A phenylalanine on a β-strand is the most distinctive residue of the site examined here, which also includes acidic side chains and a methionine-bearing loop. The target is a biotin-requiring enzyme from Arthrobacter, or possibly one domain of it, and the binder is a nanobody.

Target sequence: MEILFPMMSGDPAEPGVLLEWRAPDGSAVAAYQVIAEVTVNKFDAEINTPVAGTLAWVVAEGDEVAQGAVIATIE

Starting nanobody: EVQLLESGGGEVQPGGSLRLSCAASGFTVSIFTMFWYRQAPGKQREWVSVINIRGSTPYAESVKGRFTISRDNAKNTLYLQMSSLRAEDTAVYYCTSDGGGFGGGEGDDTYWGQGTLVTVKP

The predicted pose of the binder on its target:
């Protein structure tokens, strides 16, 4: 399952930032667990996984990320 | 199975108010970041507001000061209180726990309900 950066502005071309990972790369995560915090133009969101599985980071903390881009996978 | 059901839409005059509801089943709204989106005819779905688990409530600039997101944990329900409505607020409004991210892209209807229509008459 791919986890995407949420669409959080009136301009979909505006980049966001992955502020913080809340679970380690390669770790087991539970359903509904918070795995990341992201921001677009001072608007922040906490990202939950809908499923349990093994978390793989696609981007690093501090990376500029396009809205709608893949940030993680849950396997 | 997770399900979200939006309600409370209708026709209003400019300057009017509505409260939208999003009844959740299969999960507890207080343990998720919850979103409101809206889609006007012929336009892309746009973000309206979010309520984070820790309680912060960012808003899109176009609705800030007019809309308030909240939740009632006893009813397992998310709300969007809309006031000072304008014609540009006419749209179908959607709630979700997935701001475009779980298992699909922005246009994946698997994670979106039917929505609730708000029409602001000119």
């Amino acid at each position: 399952m791919e986890i995407l950066f949420p669409m959080m502005s009136g301009d979909p071309a505006e980049p966001g930032v992955l502020l913080e990972w809340r679970a380690p790369d390669g770790s087991a995560v539970a359903a509904y667990q918070v795995i990341a915090e992201v921001t677009v133009n001072k608007f922040d969101a906490e990202i939950n996984t809908p499923v349990a599985g093994t978390l793989a980071w696609v981007v690093a903390e501090g990376d500029e990320v396009a809205q709608g881009a893949v940030i993680a996978t849950i396997e | 199975e997770v399900q979200l059901l939006e309600s409370g839409g209708g026709e209003v005059q400019p300057g009017g108010s509505l409260r939208l509801s999003c009844a959740a089943s299969g999960f507890t709204v207080s343990i998720f970041t919850m979103f409101w989106y809206r889609q006007a005819p012929g336009k892309q779905r746009e973000w309206v507001s979010v309520i984070n688990i820790r309680g912060s409530t960012p808003y899109a600039e176009s609705v800030k000061g007019r809309f308030t997101i909240s939740r009632d944990n006893a009813k397992n329900t998310l709300y969007l209180q809309m006031s000072s409505l304008r014609a540009e607020d006419t749209a179908v409004y959607y709630c979700t726990s997935d701001g475009g991210g779980f298992g699909g892209g922005e246009g994946d209807d698997t994670y979106w309900g039917q929505g609730t229509l708000v029409t602001v008459k000119p």

All structures and changes in binding described here are computed predictions, and none has been measured. Residues are numbered sequentially along each chain, not by an antibody scheme. Each mutant is made from, and compared with, the working design, meaning the best design up to that point.

## Mutant 1: P58N

P58N is predicted to bind much more tightly and becomes the working design. The starting nanobody cannot be placed reliably on the target, whereas Asn58 in CDR2 now hydrogen-bonds to the backbone of target Met8 and rests against Met8 and Phe43. Proline has no hydrogen-bond donor and restricts the backbone, so asparagine may help on both counts.

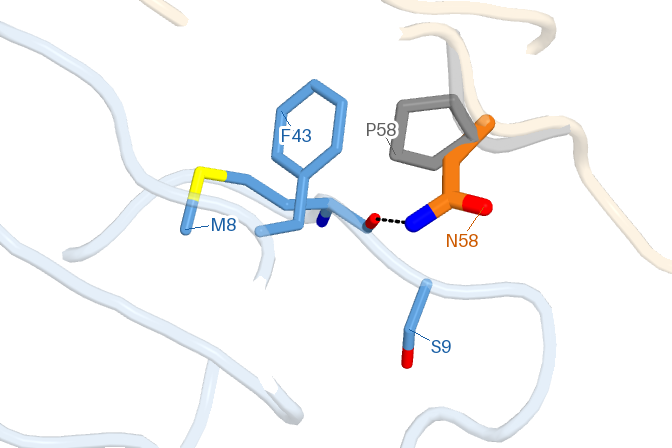
P58N with target Met8, Ser9 and Phe43, the old binder overlaid on the new pose (old side chain gray, new one orange, target residues blue). Dashes in these pictures mark polar contacts in a single prediction; some don't hold up in repeat predictions, and the text doesn't count them.

## Mutant 2: F35G+I51N+S97K

F35G+I51N+S97K is computed to be highly unfavorable and is dropped. In the working design, binder Phe35 lies against target Pro6, Ile51 grazes target Phe43, and Ser97 grazes target Tyr32 and Asn48. The mutant has no dependable binding geometry. Lost hydrophobic bulk or the added charge could be responsible.

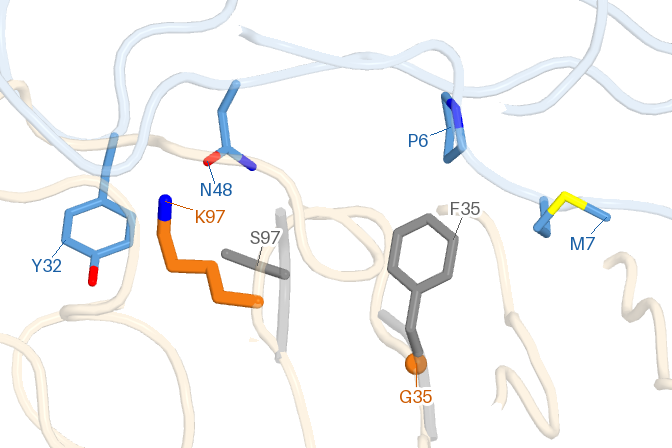
F35G and S97K overlaid on the earlier pose, with target Pro6, Met7, Tyr32 and Asn48.

## Mutant 3: V50W+Y59T+G101F

V50W+Y59T+G101F underperforms in silico and is not kept. Trp50 retains the valine's contacts with target Met8 and Phe43 and adds a hydrogen bond to the Met8 backbone, while Phe101 meets target Leu4 and Met7. However, the backbone hydrogen bonds from Tyr59 to target Gly10 and from Gly101 to target Leu4 disappear, and binder Asn52 and Ser56 leave Phe43. These losses may outweigh the gains here and elsewhere.

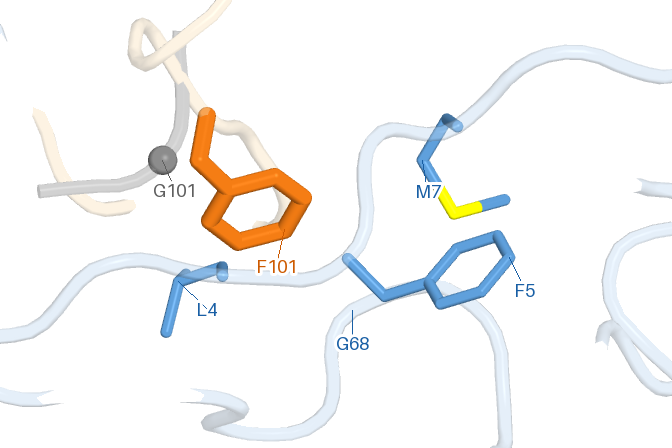
G101F with target Leu4, Phe5, Met7 and Gly68.

## Mutant 4: T33I+I53S+E106G

With T33I+I53S+E106G the modelled interface improves, and all three changes are carried forward. Thr33 in CDR1 touches target Ala45 and hydrogen-bonds to the Glu46 backbone, whereas Ile33 makes a nonpolar contact with target Pro6. Ser53 only brushes target Glu46, against which Ile53 packs, and binder position 106 has no stable contact in either form.

The pose shifts, bringing binder Ile31 onto target Tyr32 and Asn48 and binder Phe32 onto target Pro50, while binder Val2, Phe35 and Tyr111 lose contacts. Better seating of CDR1 may explain the gain, but no single change can be credited.

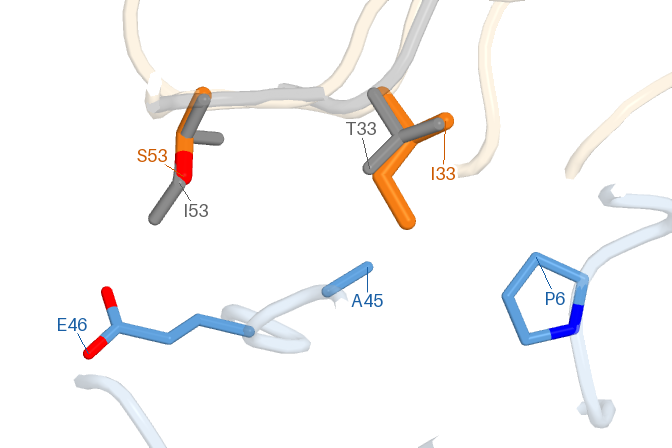
T33I and I53S with target Pro6, Ala45 and Glu46, the old binder overlaid on the new pose.

## Mutant 5: F32Y+S56R

F32Y+S56R is predicted to bind much more weakly and is discarded. The binder's new Tyr32 still meets target Tyr32 and Asn48 but loses the phenylalanine's contact with Pro50, and binder Ile31 leaves target Asn48. Arg56 stays on target Phe43 and adds a hydrogen bond to the Lys42 backbone. The lost contacts cluster in CDR1, although this mutant alone cannot separate the two changes.

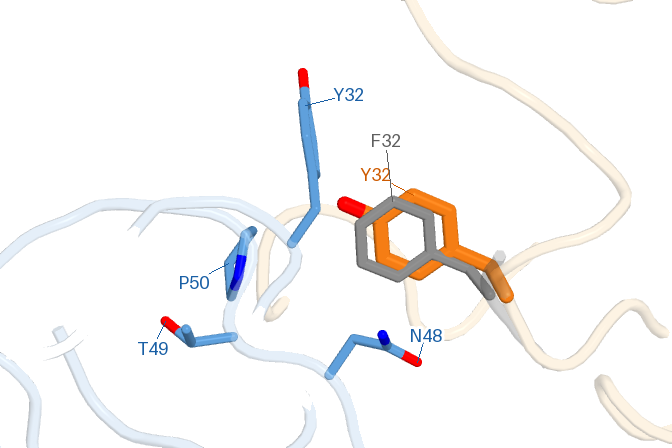
F32Y with target Tyr32, Asn48, Thr49 and Pro50.

## Mutant 6: G105F+G106V

G105F+G106V leaves the modelled interaction about the same, so the working design stands. In CDR3, Phe105 trades the glycine's glancing contact with target Leu4 for packing against Met7, while position 106 still has no steady partner. The extra hydrophobic contact brings no evident benefit.

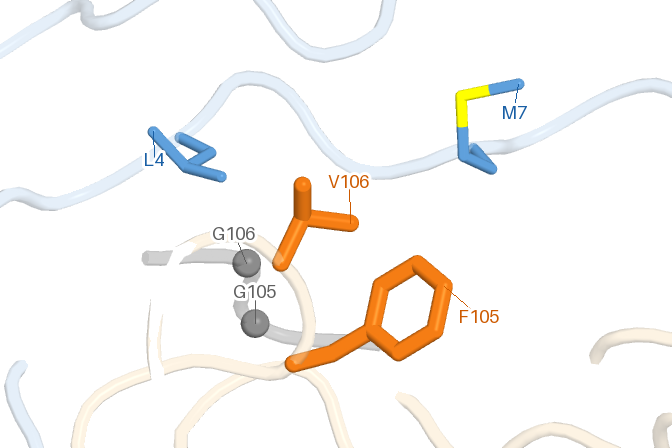
G105F and G106V with target Leu4 and Met7.

## Mutant 7: S56R

S56R alone is computed to be neutral and is not adopted. Serine and arginine both lie against target Phe43, so this CDR2 position appears to have room for a long, charged side chain. The result points to F32Y as the likely liability in mutant 5, perhaps because its hydroxyl disturbs the seating of the ring.

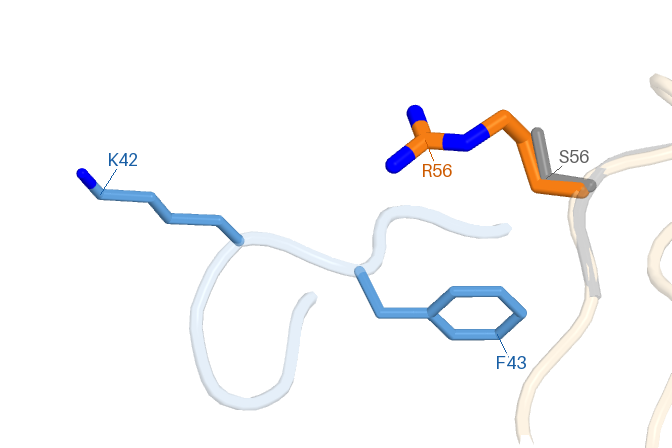
S56R with target Lys42 and Phe43.

## Mutant 8: S56Q+T57W+G100K

The modelled interaction gets much weaker with S56Q+T57W+G100K, which is set aside. Gln56 packs against target Phe43 and Trp57 skims it, just as the residues they replace do. Lys100 turns faint contacts with target Met1 and Pro50 into firmer ones. These contacts do not explain the large loss.

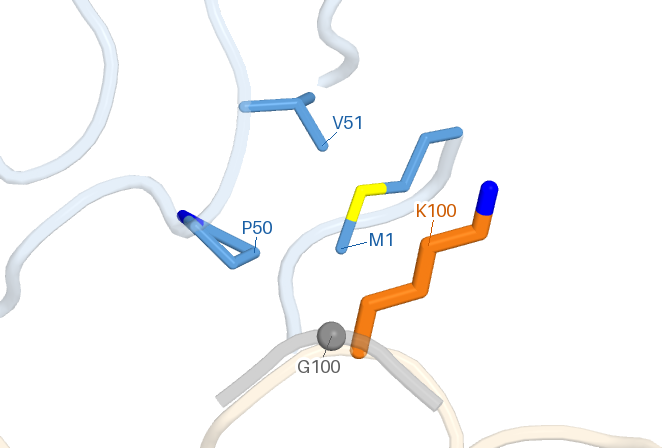
G100K with target Met1, Pro50 and Val51.

## Mutant 9: I31T+F35Y

I31T+F35Y outperforms the working design in silico and replaces it. Thr31 preserves the isoleucine's packing against target Tyr32 and Asn48, and neighboring Phe32 now also reaches target Thr49. Tyr35 keeps its ring on target Met7 and adds a hydrogen bond to that residue's backbone. A hydroxyl that satisfies a loop backbone group without sacrificing packing is a plausible source of the gain, though neither change is tested alone.

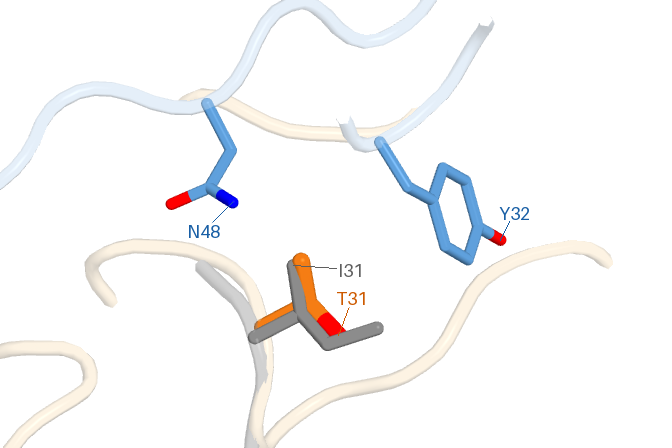
I31T with target Tyr32 and Asn48.

## Mutant 10: Y35S+N52Q+G104A

The modelled interface deteriorates sharply with Y35S+N52Q+G104A, and the changes are not retained. Ser35, probably too short, loses both the packing and the hydrogen bond at target Met7. Gln52 keeps the asparagine's contacts with target Phe43 and the Asp44 backbone and adds Ala45, while the light contact of position 104 moves from target Met7 to Leu4. The pose also shifts: binder Phe102 gains target Pro50, but Arg54 loses its salt bridge to target Glu37. The blame may therefore be shared.

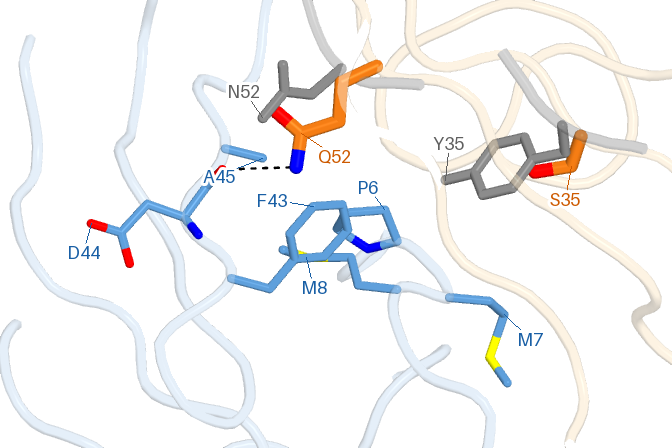
N52Q and Y35S with target Pro6, Met7, Met8, Phe43, Asp44 and Ala45.

## Mutant 11: D98Y

D98Y is computed to be unfavorable, and Asp98 stays. The aspartate in CDR3 only skirts target Pro6 and Pro50, whereas tyrosine packs against target Leu4, Pro6 and Ile47 and hydrogen-bonds to the Leu4 backbone. Meanwhile, binder Phe32 loses target Thr49 and Val50 loses target Met8. The larger residue appears to gain its contacts at the expense of the fit elsewhere.

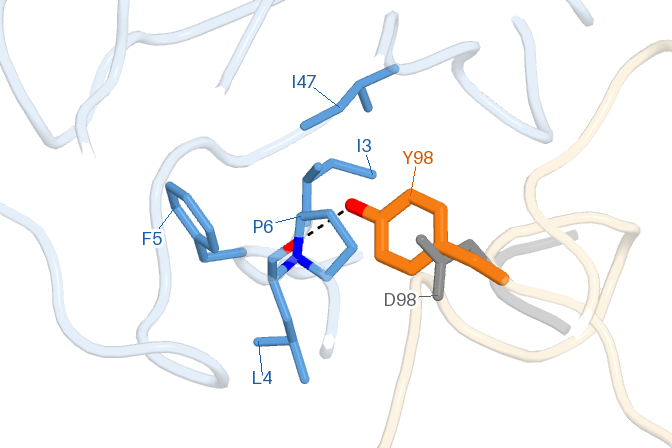
D98Y with target Ile3, Leu4, Phe5, Pro6 and Ile47.

## Mutant 12: R54K

R54K is predicted to bind about as tightly as the working design, which is retained. Arg54 in CDR2 forms salt bridges with target Glu37 and Glu46 but sits near the positive charge of target Arg22. Lys54 keeps the packing and salt bridge at Glu46 only. Giving up both an attraction and a repulsion may leave the balance unchanged.

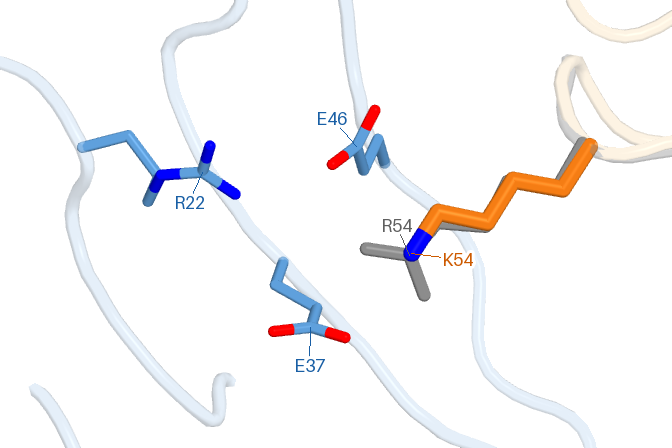
R54K with target Arg22, Glu37 and Glu46.

## Mutant 13: Y35K

Y35K underperforms by a wide margin in silico and is rejected. Like tyrosine, Lys35 lies against target Met7 and hydrogen-bonds to its backbone. However, binder Trp47 loses its own hydrogen bond to Met7, Val50 leaves target Met8, and Phe32 leaves target Thr49. New contacts from binder Ile33, Gly101 and Phe102 do not compensate. A flexible, charged chain seems a poor substitute for a ring beside this largely nonpolar stretch of loop.

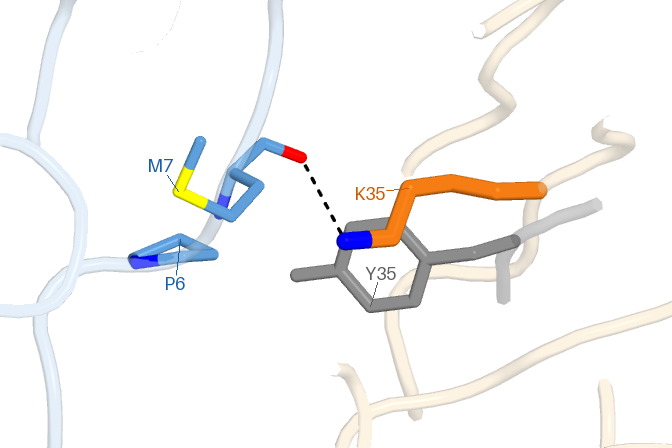
Y35K with target Pro6 and Met7.

## Mutant 14: F32N

F32N makes the modelled interaction much weaker and is not carried forward. Binder Phe32 spans target Tyr32, Asn48, Thr49 and Pro50, whereas asparagine offers only a hydrogen bond to Asn48. Binder Thr31 also loses its packing, although Ile33 picks up target Ala45. A polar contact apparently cannot replace the broad face of the ring.

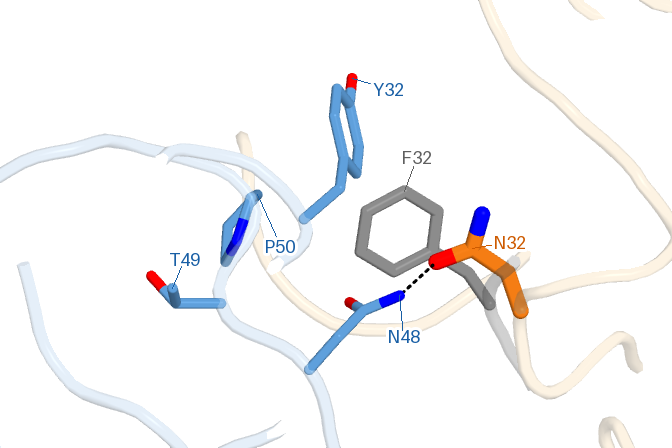
F32N with target Tyr32, Asn48, Thr49 and Pro50.

## Mutant 15: G106V

G106V performs on a par with the working design in silico, so glycine remains. Val106 settles against target Leu4, Met7 and Gly68, which Gly106 now touches lightly. As in mutant 6, added packing from this part of CDR3 seems to count for little.

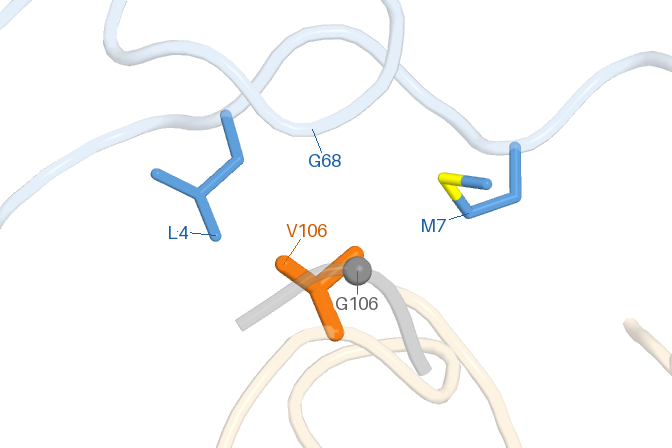
G106V with target Leu4, Met7 and Gly68.

## Mutant 16: F32A

F32A is computed to be strongly unfavorable and is dropped. Of the ring's contacts, Ala32 retains only a trace at target Asn48. Binder Thr31 again loses target Tyr32 and Asn48, and Arg54 stops packing against target Glu46, while Ile33 again gains target Ala45. Since small polar and small nonpolar replacements both fare badly, the missing ring is the likely cause.

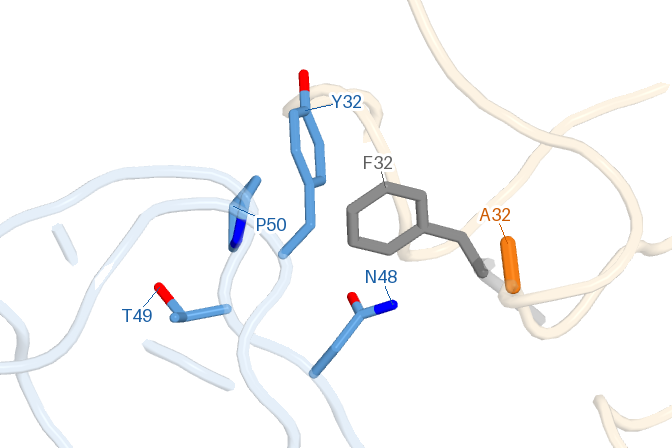
F32A with target Tyr32, Asn48, Thr49 and Pro50.

## Mutant 17: G100L

Predicted binding is essentially unchanged by G100L, which is not taken up. Gly100 makes marginal contact with target Pro50, and Leu100 has no persistent target contact. The added hydrophobic surface appears to go unused.

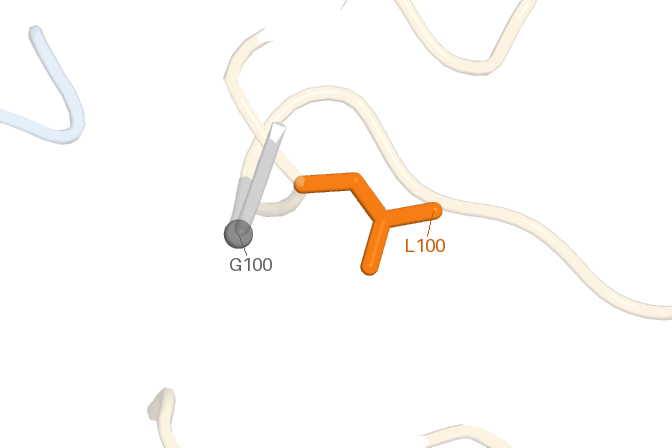
G100L, with no target residue near enough to be drawn.

## Mutant 18: I33N

With I33N the modelled interface deteriorates, and isoleucine is kept. Packing against target Pro6 gives way to loose contacts with target Pro6, Ala45 and Glu46, and binder Tyr35 loses its hydrogen bond to the target Met7 backbone. A nonpolar side chain probably suits the proline ring better and may help hold Tyr35 in position.

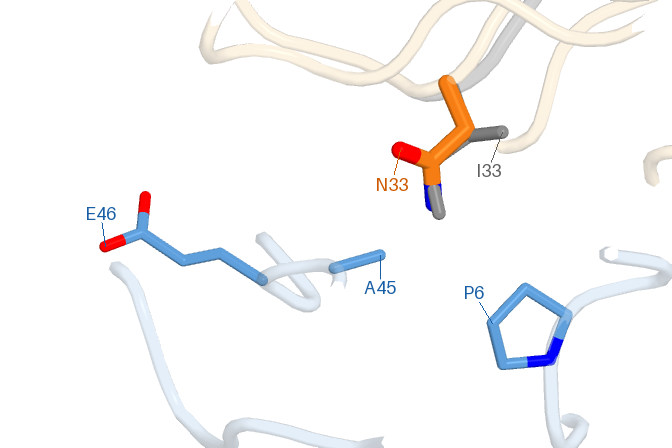
I33N with target Pro6, Ala45 and Glu46.

## The final design and the target's preferences

The best design overall is mutant 9, which carries I31T+T33I+F35Y+I53S+P58N+E106G relative to the start. It is predicted to bind much more tightly than the starting nanobody, and its interface is modelled with confidence.

Final nanobody: EVQLLESGGGEVQPGGSLRLSCAASGFTVSTFIMYWYRQAPGKQREWVSVINSRGSTNYAESVKGRFTISRDNAKNTLYLQMSSLRAEDTAVYYCTSDGGGFGGGGGDDTYWGQGTLVTVKP

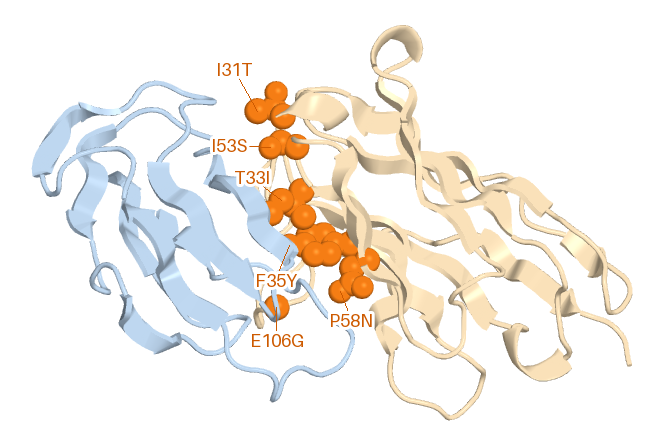
The final complex, with the target pale blue, the binder pale orange and the side chains that differ from the start as orange spheres.

The predictions favor an interface carried by CDR1, CDR2 and framework Trp47. At the target patch formed by Tyr32, Asn48, Thr49 and Pro50, they favor phenylalanine at binder position 32, supported by Thr28 and Thr31. Along the target loop from Pro6 to Gly10, they favor nonpolar packing combined with hydrogen bonds to the backbone. Binder Ile33 covers Pro6, Tyr35 and Trp47 pack against and bond to Met7, and Asn58 bonds to Met8.

Target Phe43 is surrounded by binder Val50, Asn52, Ser56 and Asn58, with Asn52 also bonding to the target Asp44 backbone. Position 56 tolerates arginine, and either arginine or lysine at binder position 54 pairs with target Glu46.

The predictions disfavor small residues at binder position 32, and probably tyrosine there too. They also disfavor lysine at 35 and asparagine at 33, and every mutant lacking a ring at 35 fares much worse. Larger CDR3 side chains bring no computed gain in any mutant tried, so new contacts there are best avoided when they loosen the fit of CDR1 and CDR2.